Nanobody binder for a Paenibacillus carrier domain-containing protein

The target is a carrier domain-containing protein from Paenibacillus. Target sequence: MAELLERRVKEILSSHVDIAVDIDRLEEDAQLDSIGVNSINFIRTVLDIEGEFAFQFDIDFLGYESFGTVSALVSYVRQNAS

Starting nanobody, numbered sequentially along the chain: QVQLVESGGGLVQPGGSLRLSCAASGFISGFLLMGWYRQAPGKQRELVARFALDGRTYYADSVKGRFTISGDNAKNTVYLQMNSLKPEDTAVYYCNALAVIDDGGDSSEPYWGQGTQVTVSS

This is the structural model for those sequences.
């Protein structure tokens, strides 16, 4: 389900950042860096997503700056998940 | 500045083996990902194998069981052992690293080698 995928992506994100994130209140346009994402924890997030949804991120999308927002990341995962 | 230099490519018969090396030089705060991509003429570059900072590895389905990625931290070098080579493995192989580029670890940047040709032909 699209709702389950979005929640799982948000849960994986929140598990790797150092600050508390209330995934139930996270706005669609929330900026990834505003919720504590950096390059190190983003790669950990990517690796968990890849394992759960069985695909690999394209090389152009390994930086969180390529997405900007949580919703852009969720949309990318939705497009690539089998 | 970080530089990646590949070596070990060449011409080999089907069923043969090659070992690619990628040596990193310059100032590096750390690597997040290191890996090998390949591009055959007229095709898109594809991920072959990747090694992550937490030790996880990835292999494309087309190379699983035949290729092994490994690293030597003492030499700042990553290797791709390629066994049971097939004509479809013919491509330019590129080393890639995603490295931390700032003092705080907030930013990363991809680095690419120049590529090394692997040709598998009878």
């Amino acid at each position: 389900m699209a709702e389950l995928l979005e929640r799982r992506v948000k849960e994986i994100l929140s598990s790797h950042v150092d600050i508390a994130v209330d995934i139930d209140r996270l706005e669609e346009d929330a900026q990834l860096d505003s919720i504590g994402v950096n390059s190190i924890n983003f790669i950990r997030t990517v690796l968990d997503i890849e394992g759960e949804f069985a695909f690999q991120f394209d090389i152009d999308f390994l930086g969180y700056e390529s997405f900007g927002t949580v919703s852009a990341l969720v949309s990318y995962v939705r497009q690539n998940a089998s | 500045q970080v530089q990646l230099v590949e070596s070990g490519g060449g011409l080999v018969q089907p069923g043969g083996s090659l070992r690619l090396s990628c040596a990193a030089s310059g100032f590096i705060s750390g690597f997040l990902l290191m890996g090998w991509y390949r591009q055959a003429p007229g095709k898109q570059r594809e991920l072959v194998a990747r090694f992550a900072l937490d030790g996880r590895t990835y292999y494309a389905d087309s190379v699983k069981g035949r290729f092994t990625i490994s690293g030597d931290n003492a030499k700042n070098t990553v290797y791709l052992q390629m066994n049971s080579l097939k004509p479809e493995d013919t491509a330019v192989y590129y080393c890639n690293a995603l490295a931390v580029i700032d003092d705080g670890g907030d930013s990363s940047e991809p680095y690419w080698g120049q590529g090394t040709q692997v040709t598998v032909s009878s």

Every structure and every change in binding described here comes from a computational model of the interface, not from a measurement.

The first candidate changes three positions in the starting nanobody, which serves as the first parent: alanine 52 to isoleucine in CDR2, and asparagine 96 to leucine and leucine 98 to proline in CDR3. Next to the parent, this variant is predicted to bind the target far worse. In the parent, Ala52 sits against the target's Leu47, Asn96 has only a marginal contact with Ile59, and Leu98 rests on Ile43. The new residues seem at least as well placed: Ile52 keeps Leu47, Leu96 now covers Ile59, and Pro98 touches both Ile43 and Leu62. The losses are elsewhere in the binder, where Leu32 lets go of the target's Ser39, Leu33 of Leu62, and Arg56 of Leu47. One possible reading is that the added bulk and the proline disturb neighboring loops, but the three substitutions cannot be separated. The parent is unchanged.

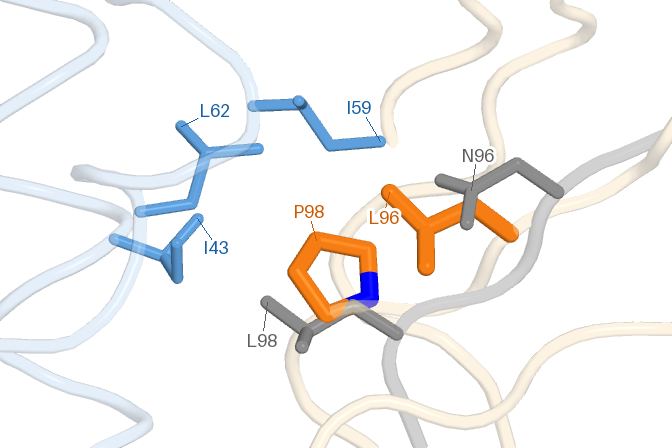
Close-up of leucine 98 to proline and asparagine 96 to leucine, with the old side chains in gray, the new ones in orange and the target's Ile43, Ile59 and Leu62 in blue. The close-ups each come from a single predicted structure, whose polar contacts are dashed; some don't hold up in repeat predictions, and the text doesn't count them.

The next candidate places three substitutions side by side in CDR3: aspartate 106 to tyrosine, serine 107 to glutamate and serine 108 to glutamate. Their combined effect is predicted to be neutral for binding. In the parent, the backbone of Asp106 hydrogen-bonds to the target's Ser39, and Ser108 bonds to that same serine through both its backbone and its side chain. Tyr106 keeps the backbone bond to Ser39, adds one to Tyr64 and lies against Asn38. Glu107, like the serine before it, makes only marginal contact with Ser39. Glu108 retains a side-chain hydrogen bond to Ser39 but loses the backbone one, and its negative charge comes close to the target's Glu65. The gains at 106 may offset the like charges at 108, though the set does not show this directly. None of the three is carried forward.

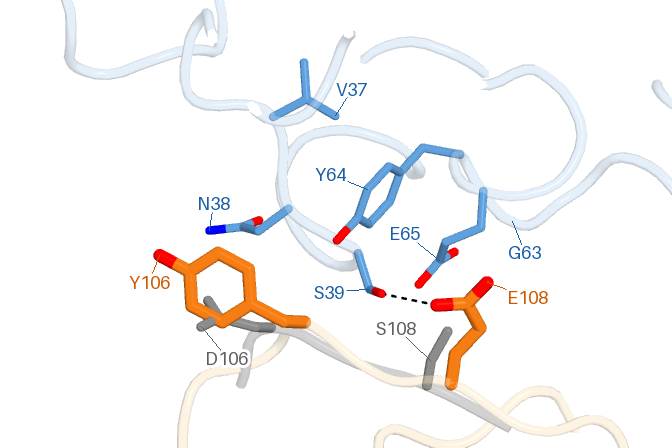
Close-up of aspartate 106 to tyrosine and serine 108 to glutamate, with the target's Val37, Asn38, Ser39, Gly63, Tyr64 and Glu65.

A single substitution follows at the same CDR3 position, serine 108 to aspartate. When introduced into this binder, it is predicted to impair binding to the target. Both of the hydrogen bonds from Ser108 to the target's Ser39 disappear, and Asp108 settles against Glu65 instead. Two negative charges this close should repel each other, which probably accounts for some of the loss. The surroundings shift too: Asp106 trades its backbone hydrogen bond to Ser39 for simple packing, and Leu33 leaves Ile43, while Asn96 and Pro110 both pick up contact with Ile59. Serine stays at 108.

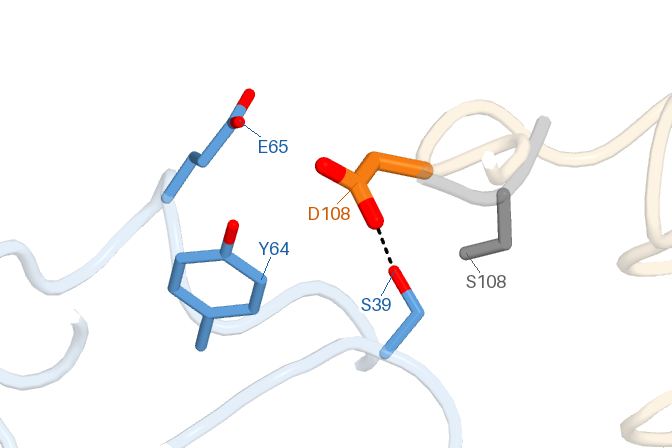
Close-up of serine 108 to aspartate, with the target's Ser39, Tyr64 and Glu65.

The next candidate carries phenylalanine 31 to isoleucine in CDR1. This variant is likely to bind the target more avidly than the parent, according to the model. Neither the old phenylalanine nor the new isoleucine makes a steady contact with the target. The one recorded gain is distant from the substitution, a hydrogen bond from the binder's Ser107 to the target's Glu65. The contacts therefore don't really explain the improvement. Ile31 is kept, and the design carrying it becomes the parent.

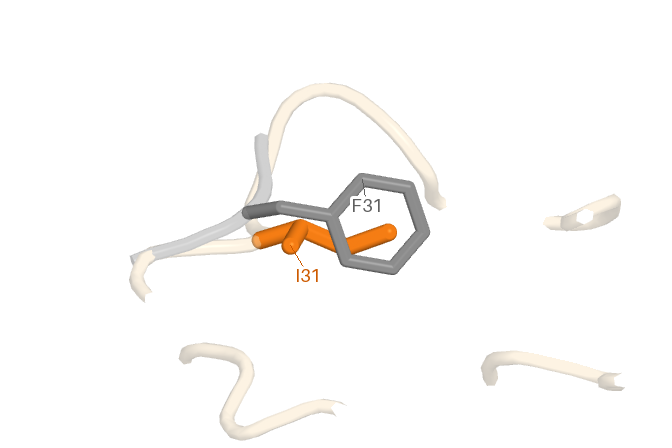
Close-up of phenylalanine 31 to isoleucine, with no target residue close enough to be drawn.

Attention moves to CDR2, with leucine 53 to phenylalanine. Next to the parent, this variant is predicted to bind the target better. Leu53 has no steady contact with the target, whereas Phe53 reaches the helix and packs against Ile40, Ile43 and Arg44. A large aromatic ring suits this mixed surface, since it can cover the two isoleucines and also lie against the arginine, and that is the likely source of the gain. In CDR3, Asn96 also picks up Ile59, and the side chain of Ser108 hydrogen-bonds to Ser39. Phe53 joins Ile31 in the new parent.

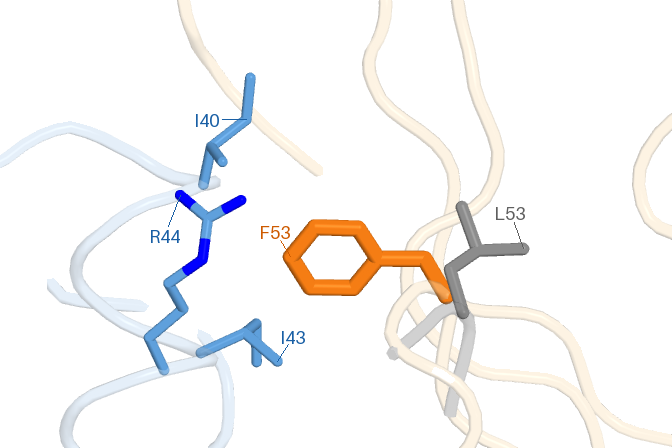
Close-up of leucine 53 to phenylalanine, with the target's Ile40, Ile43 and Arg44.

Another CDR3 set comes next: aspartate 106 to threonine, serine 108 to aspartate and proline 110 to leucine. The predicted effect on binding is neutral. The backbone of residue 106 moves its hydrogen bond from the target's Ser39 to Tyr64. Asp108 holds on to Ser39 with its side chain and packs there, but the backbone bond of the old serine is gone. Leu110 covers Ile59, which Pro110 did not steadily touch, while Asn96 gives up its own contact with that isoleucine. Gains and losses look roughly balanced, and the set alone cannot say which substitution helps or hurts. The parent stays as it was.

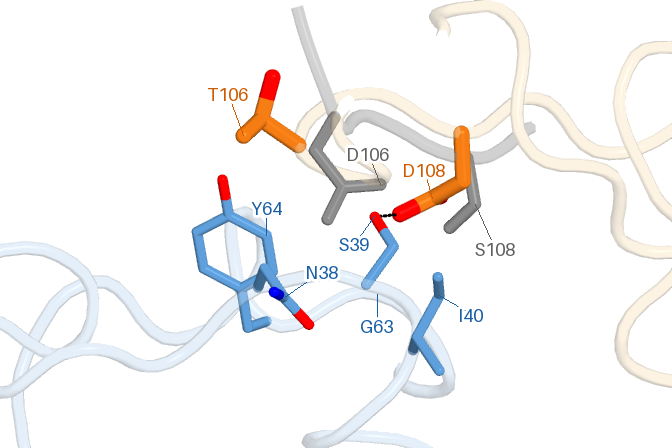
Close-up of aspartate 106 to threonine and serine 108 to aspartate, with the target's Asn38, Ser39, Ile40, Gly63 and Tyr64.

The following candidate has serine 108 to aspartate as its only change from the current parent. When introduced into this binder, it is predicted to impair binding to the target. Asp108 still hydrogen-bonds to Ser39 through its side chain and packs on it, but the backbone hydrogen bond is lost, and Asn96 again leaves Ile59. The missing backbone bond is a plausible cost. Because this aspartate is unfavorable alone, the threonine 106 and leucine 110 of the previous set probably compensated for it between them. Serine 108 is retained.

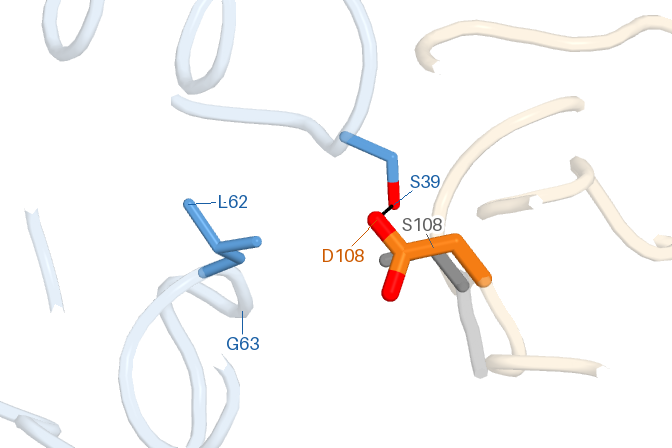
Close-up of serine 108 to aspartate in the later parent, with the target's Ser39, Leu62 and Gly63.

Position 108 changes once more, this time serine 108 to proline. The variant is likely to bind the target less avidly than the parent, by the model's estimate. Pro108 still lies against Ser39 but makes neither of the serine's hydrogen bonds. A nonpolar side chain cannot replace the polar contact that serine offers, which fits the prediction. Elsewhere in the binder, Leu98 gains contact with the target's Leu62, while Leu32 loses Ile40. The substitution is dropped.

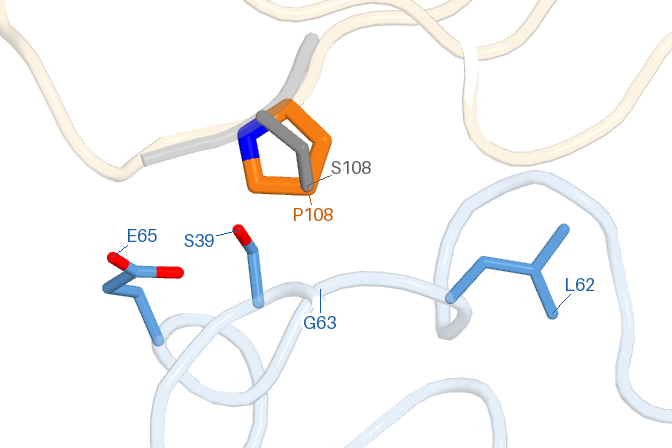
Close-up of serine 108 to proline, with the target's Ser39, Leu62, Gly63 and Glu65.

In CDR1, the next candidate has leucine 32 to phenylalanine. Next to the parent, it is predicted to bind the target far worse. Leu32 packs on the target's Ser39, Ile40 and Ile43, and Phe32 touches the same three residues. What changes is CDR3: Ser108 loses both hydrogen bonds to Ser39, while Leu98 gains Leu62. The larger ring may crowd this spot and push the neighboring loop away from Ser39, though this is only an inference. Leucine stays at 32.

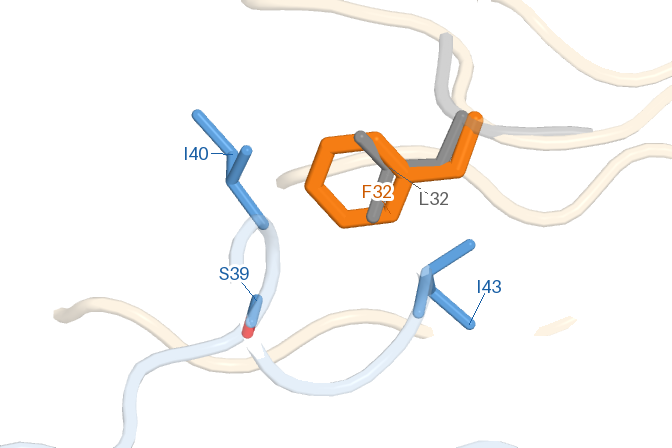
Close-up of leucine 32 to phenylalanine, with the target's Ser39, Ile40 and Ile43.

The same residue is then made smaller, leucine 32 to valine. The predicted effect is strongly unfavorable for binding. Val32 grazes Ile40 and Ile43 and no longer packs on Ser39. Contacts also weaken farther away, with Tyr37 leaving the target's Ile59 and Ser108 losing its side-chain hydrogen bond to Ser39. Valine is probably too short to fill the space that leucine occupies. The parent keeps Leu32.

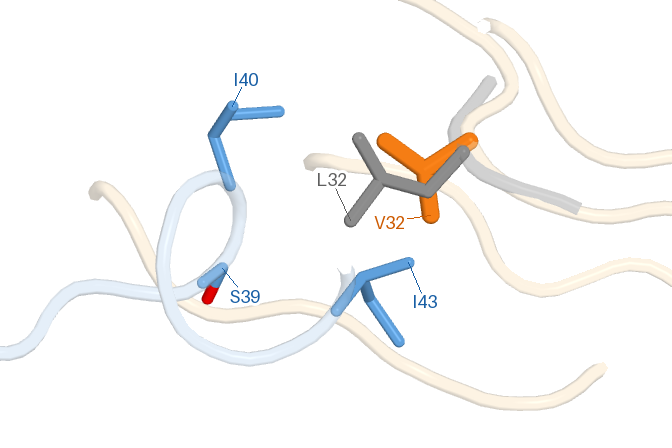
Close-up of leucine 32 to valine, with the target's Ser39, Ile40 and Ile43.

Three CDR3 substitutions arrive together in the next candidate: valine 100 to leucine, aspartate 106 to threonine and proline 110 to leucine. When introduced into this binder, they are predicted to improve binding to the target. Val100 has no steady contact, whereas the longer Leu100 packs on the target's Ile40. The backbone of Thr106 hydrogen-bonds to both Ser39 and Tyr64, where Asp106 bonded only to Ser39. Leu110 covers Ile59, taking over from Asn96, which leaves it. Extra nonpolar contact and an added hydrogen bond are both reasonable explanations, but no candidate isolates any of the three. All three enter the new parent, alongside Ile31 and Phe53.

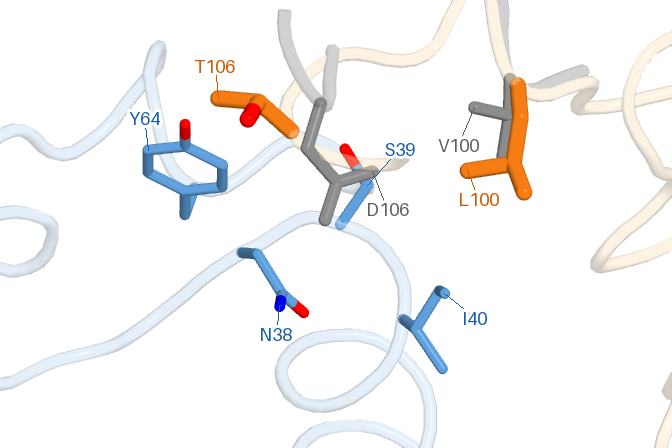
Close-up of aspartate 106 to threonine and valine 100 to leucine, with the target's Asn38, Ser39, Ile40 and Tyr64.

Back in CDR2, the next candidate has phenylalanine 53 to asparagine. It is likely to bind the target less avidly than the parent, the model suggests. Phe53 packs on Ile40, Ile43 and Arg44, while Asn53 only hydrogen-bonds to Arg44. Leu33 in CDR1 also loses its contact with Ile43. A small polar side chain satisfies the arginine but leaves the isoleucines uncovered, which likely outweighs the new bond. Phenylalanine remains.

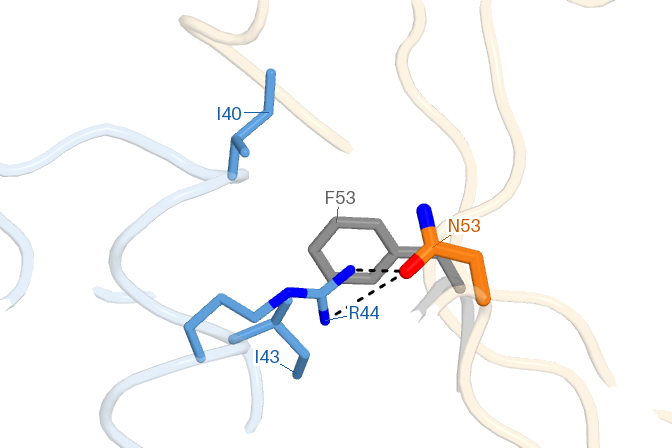
Close-up of phenylalanine 53 to asparagine, with the target's Ile40, Ile43 and Arg44.

The next candidate combines arginine 50 to lysine and tyrosine 58 to glutamine in CDR2 with leucine 100 to tyrosine in CDR3. Next to the parent, it is predicted to bind the target far worse. In the parent, Arg50 forms a salt bridge with the target's Glu50, Tyr58 both hydrogen-bonds to and packs on Gln56, and Leu100 covers Ile40. For the variant, the model does not settle on a reliable arrangement of the complex, so its new contacts cannot be read. The result warns against changing these three residues together, but it does not show which change matters most. All three reverted positions remain as in the parent.

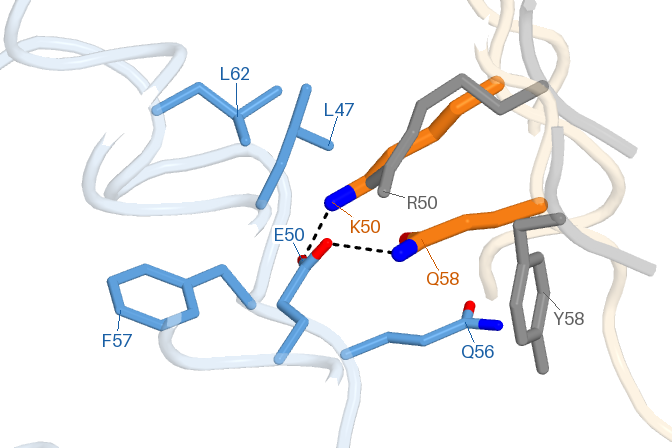
Close-up of arginine 50 to lysine and tyrosine 58 to glutamine, with the target's Leu47, Glu50, Gln56, Phe57 and Leu62.

Position 53 is tested again with phenylalanine 53 to isoleucine. The predicted effect is strongly unfavorable for binding. Ile53 makes no steady contact with the target, so the packing on Ile40, Ile43 and Arg44 is lost altogether. Isoleucine is nonpolar too, which suggests that the size and flat aromatic face of phenylalanine matter here, not just its greasiness. Phe53 stays.

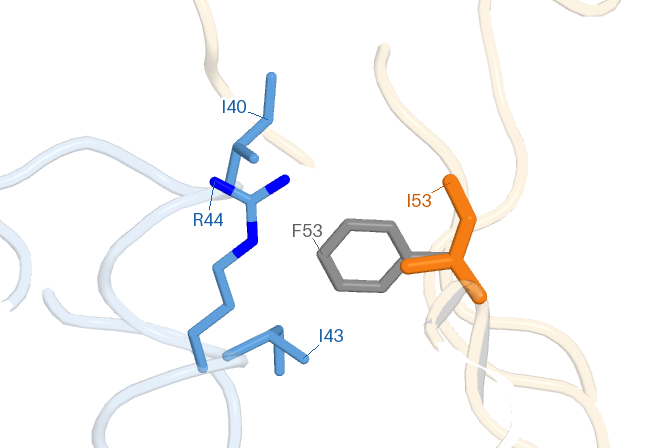
Close-up of phenylalanine 53 to isoleucine, with the target's Ile40, Ile43 and Arg44.

Next door in CDR2, the following candidate has alanine 52 to phenylalanine. When introduced into this binder, it is predicted to impair binding to the target. Ala52 only grazes Leu47 in this parent, while Phe52 packs on both Ile43 and Leu47. Arg50 also gains a hydrogen bond to the backbone of the target's Phe57 and contact with Leu62. Against this, Leu33 loses Ile43. The large ring may displace Leu33 from that isoleucine, but the contacts as a whole do not fully explain the decline. Alanine is kept.

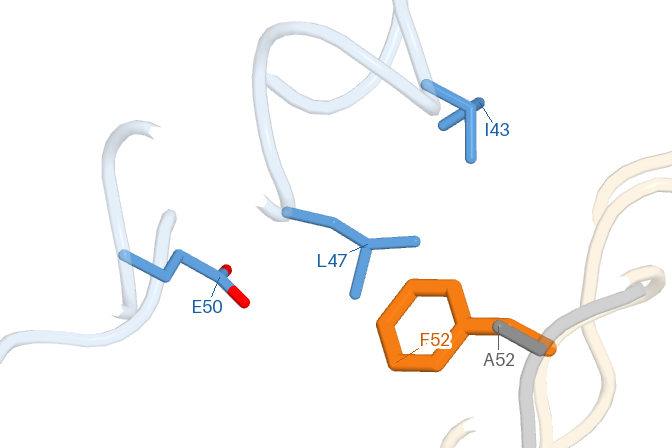
Close-up of alanine 52 to phenylalanine, with the target's Ile43, Leu47 and Glu50.

Another candidate has leucine 110 to lysine in CDR3. It is likely to bind the target about as well as the parent, on the model's prediction. Leu110 packs on Ile59. Lys110 keeps that contact and adds a salt bridge with the target's Asp60. The opposite charges suit each other, yet any benefit may be cancelled by the cost of burying or ordering a charged chain. The substitution is not carried forward.

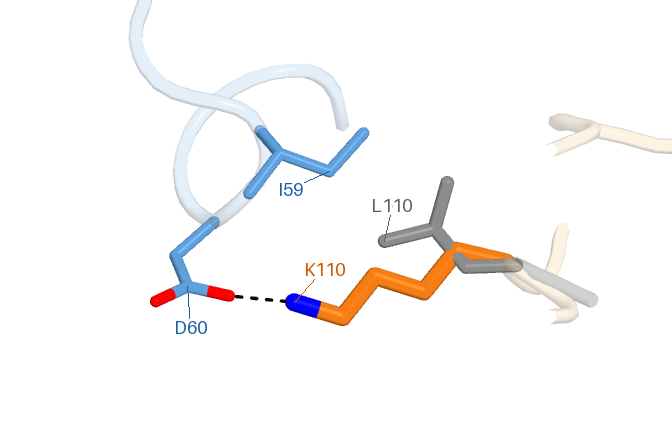
Close-up of leucine 110 to lysine, with the target's Ile59 and Asp60.

The best design overall is therefore the parent with Ile31, Phe53, Leu100, Thr106 and Leu110, which is predicted to bind far better than the starting nanobody. Final sequence: QVQLVESGGGLVQPGGSLRLSCAASGFISGILLMGWYRQAPGKQRELVARFAFDGRTYYADSVKGRFTISGDNAKNTVYLQMNSLKPEDTAVYYCNALALIDDGGTSSELYWGQGTQVTVSS

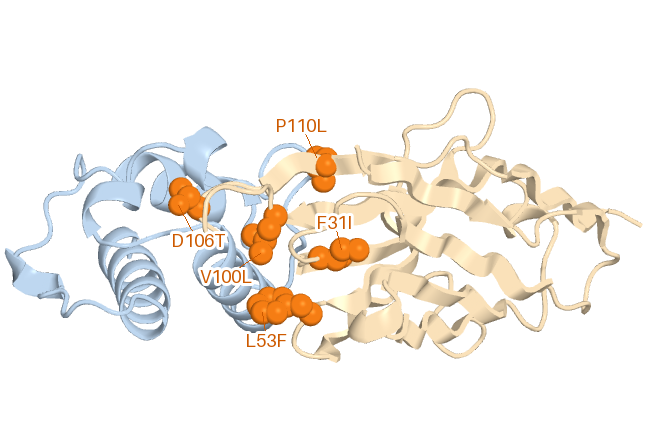
The whole final complex, with the target in pale blue, the binder in pale orange and the side chains that differ from the start as orange spheres.

What the predictions favor for this target is a nonpolar core edged with a few well-placed polar contacts. Position 32 wants leucine, facing Ser39, Ile40 and Ile43: both the larger phenylalanine and the smaller valine are predicted to be far worse. Position 53 wants a large aromatic side chain over Ile40, Ile43 and Arg44, since phenylalanine is favored over leucine, isoleucine and asparagine. Position 52 seems best left small. Phenylalanine is unfavorable there, and isoleucine appears only within a poor combination.

Position 108 suits serine, which is small and can hydrogen-bond to Ser39. Aspartate and proline are each unfavorable as single changes, and acidic residues at 108 break even only when other substitutions accompany them. Extra negative charge near the target's Glu65 is best avoided.

Leucine 100, threonine 106 and leucine 110 are favored as a group, so their credit stays shared. At 110, leucine and lysine are predicted to be equivalent, which leaves room for either a nonpolar chain on Ile59 or a positive one that also reaches Asp60. Isoleucine 31 is favored too, for reasons the contacts do not reveal.

Arg50 and Arg56 pair with the acidic Glu50 and Asp48, and Tyr58 holds Gln56. It seems prudent to keep all three, although Arg56 is never varied and the other two are changed only as part of a set. The remaining nonpolar contacts, from Leu33, Tyr37, Leu98 and Trp112, cover Ile43, Ile59 and Leu62, and are reasonable to preserve while other positions are explored.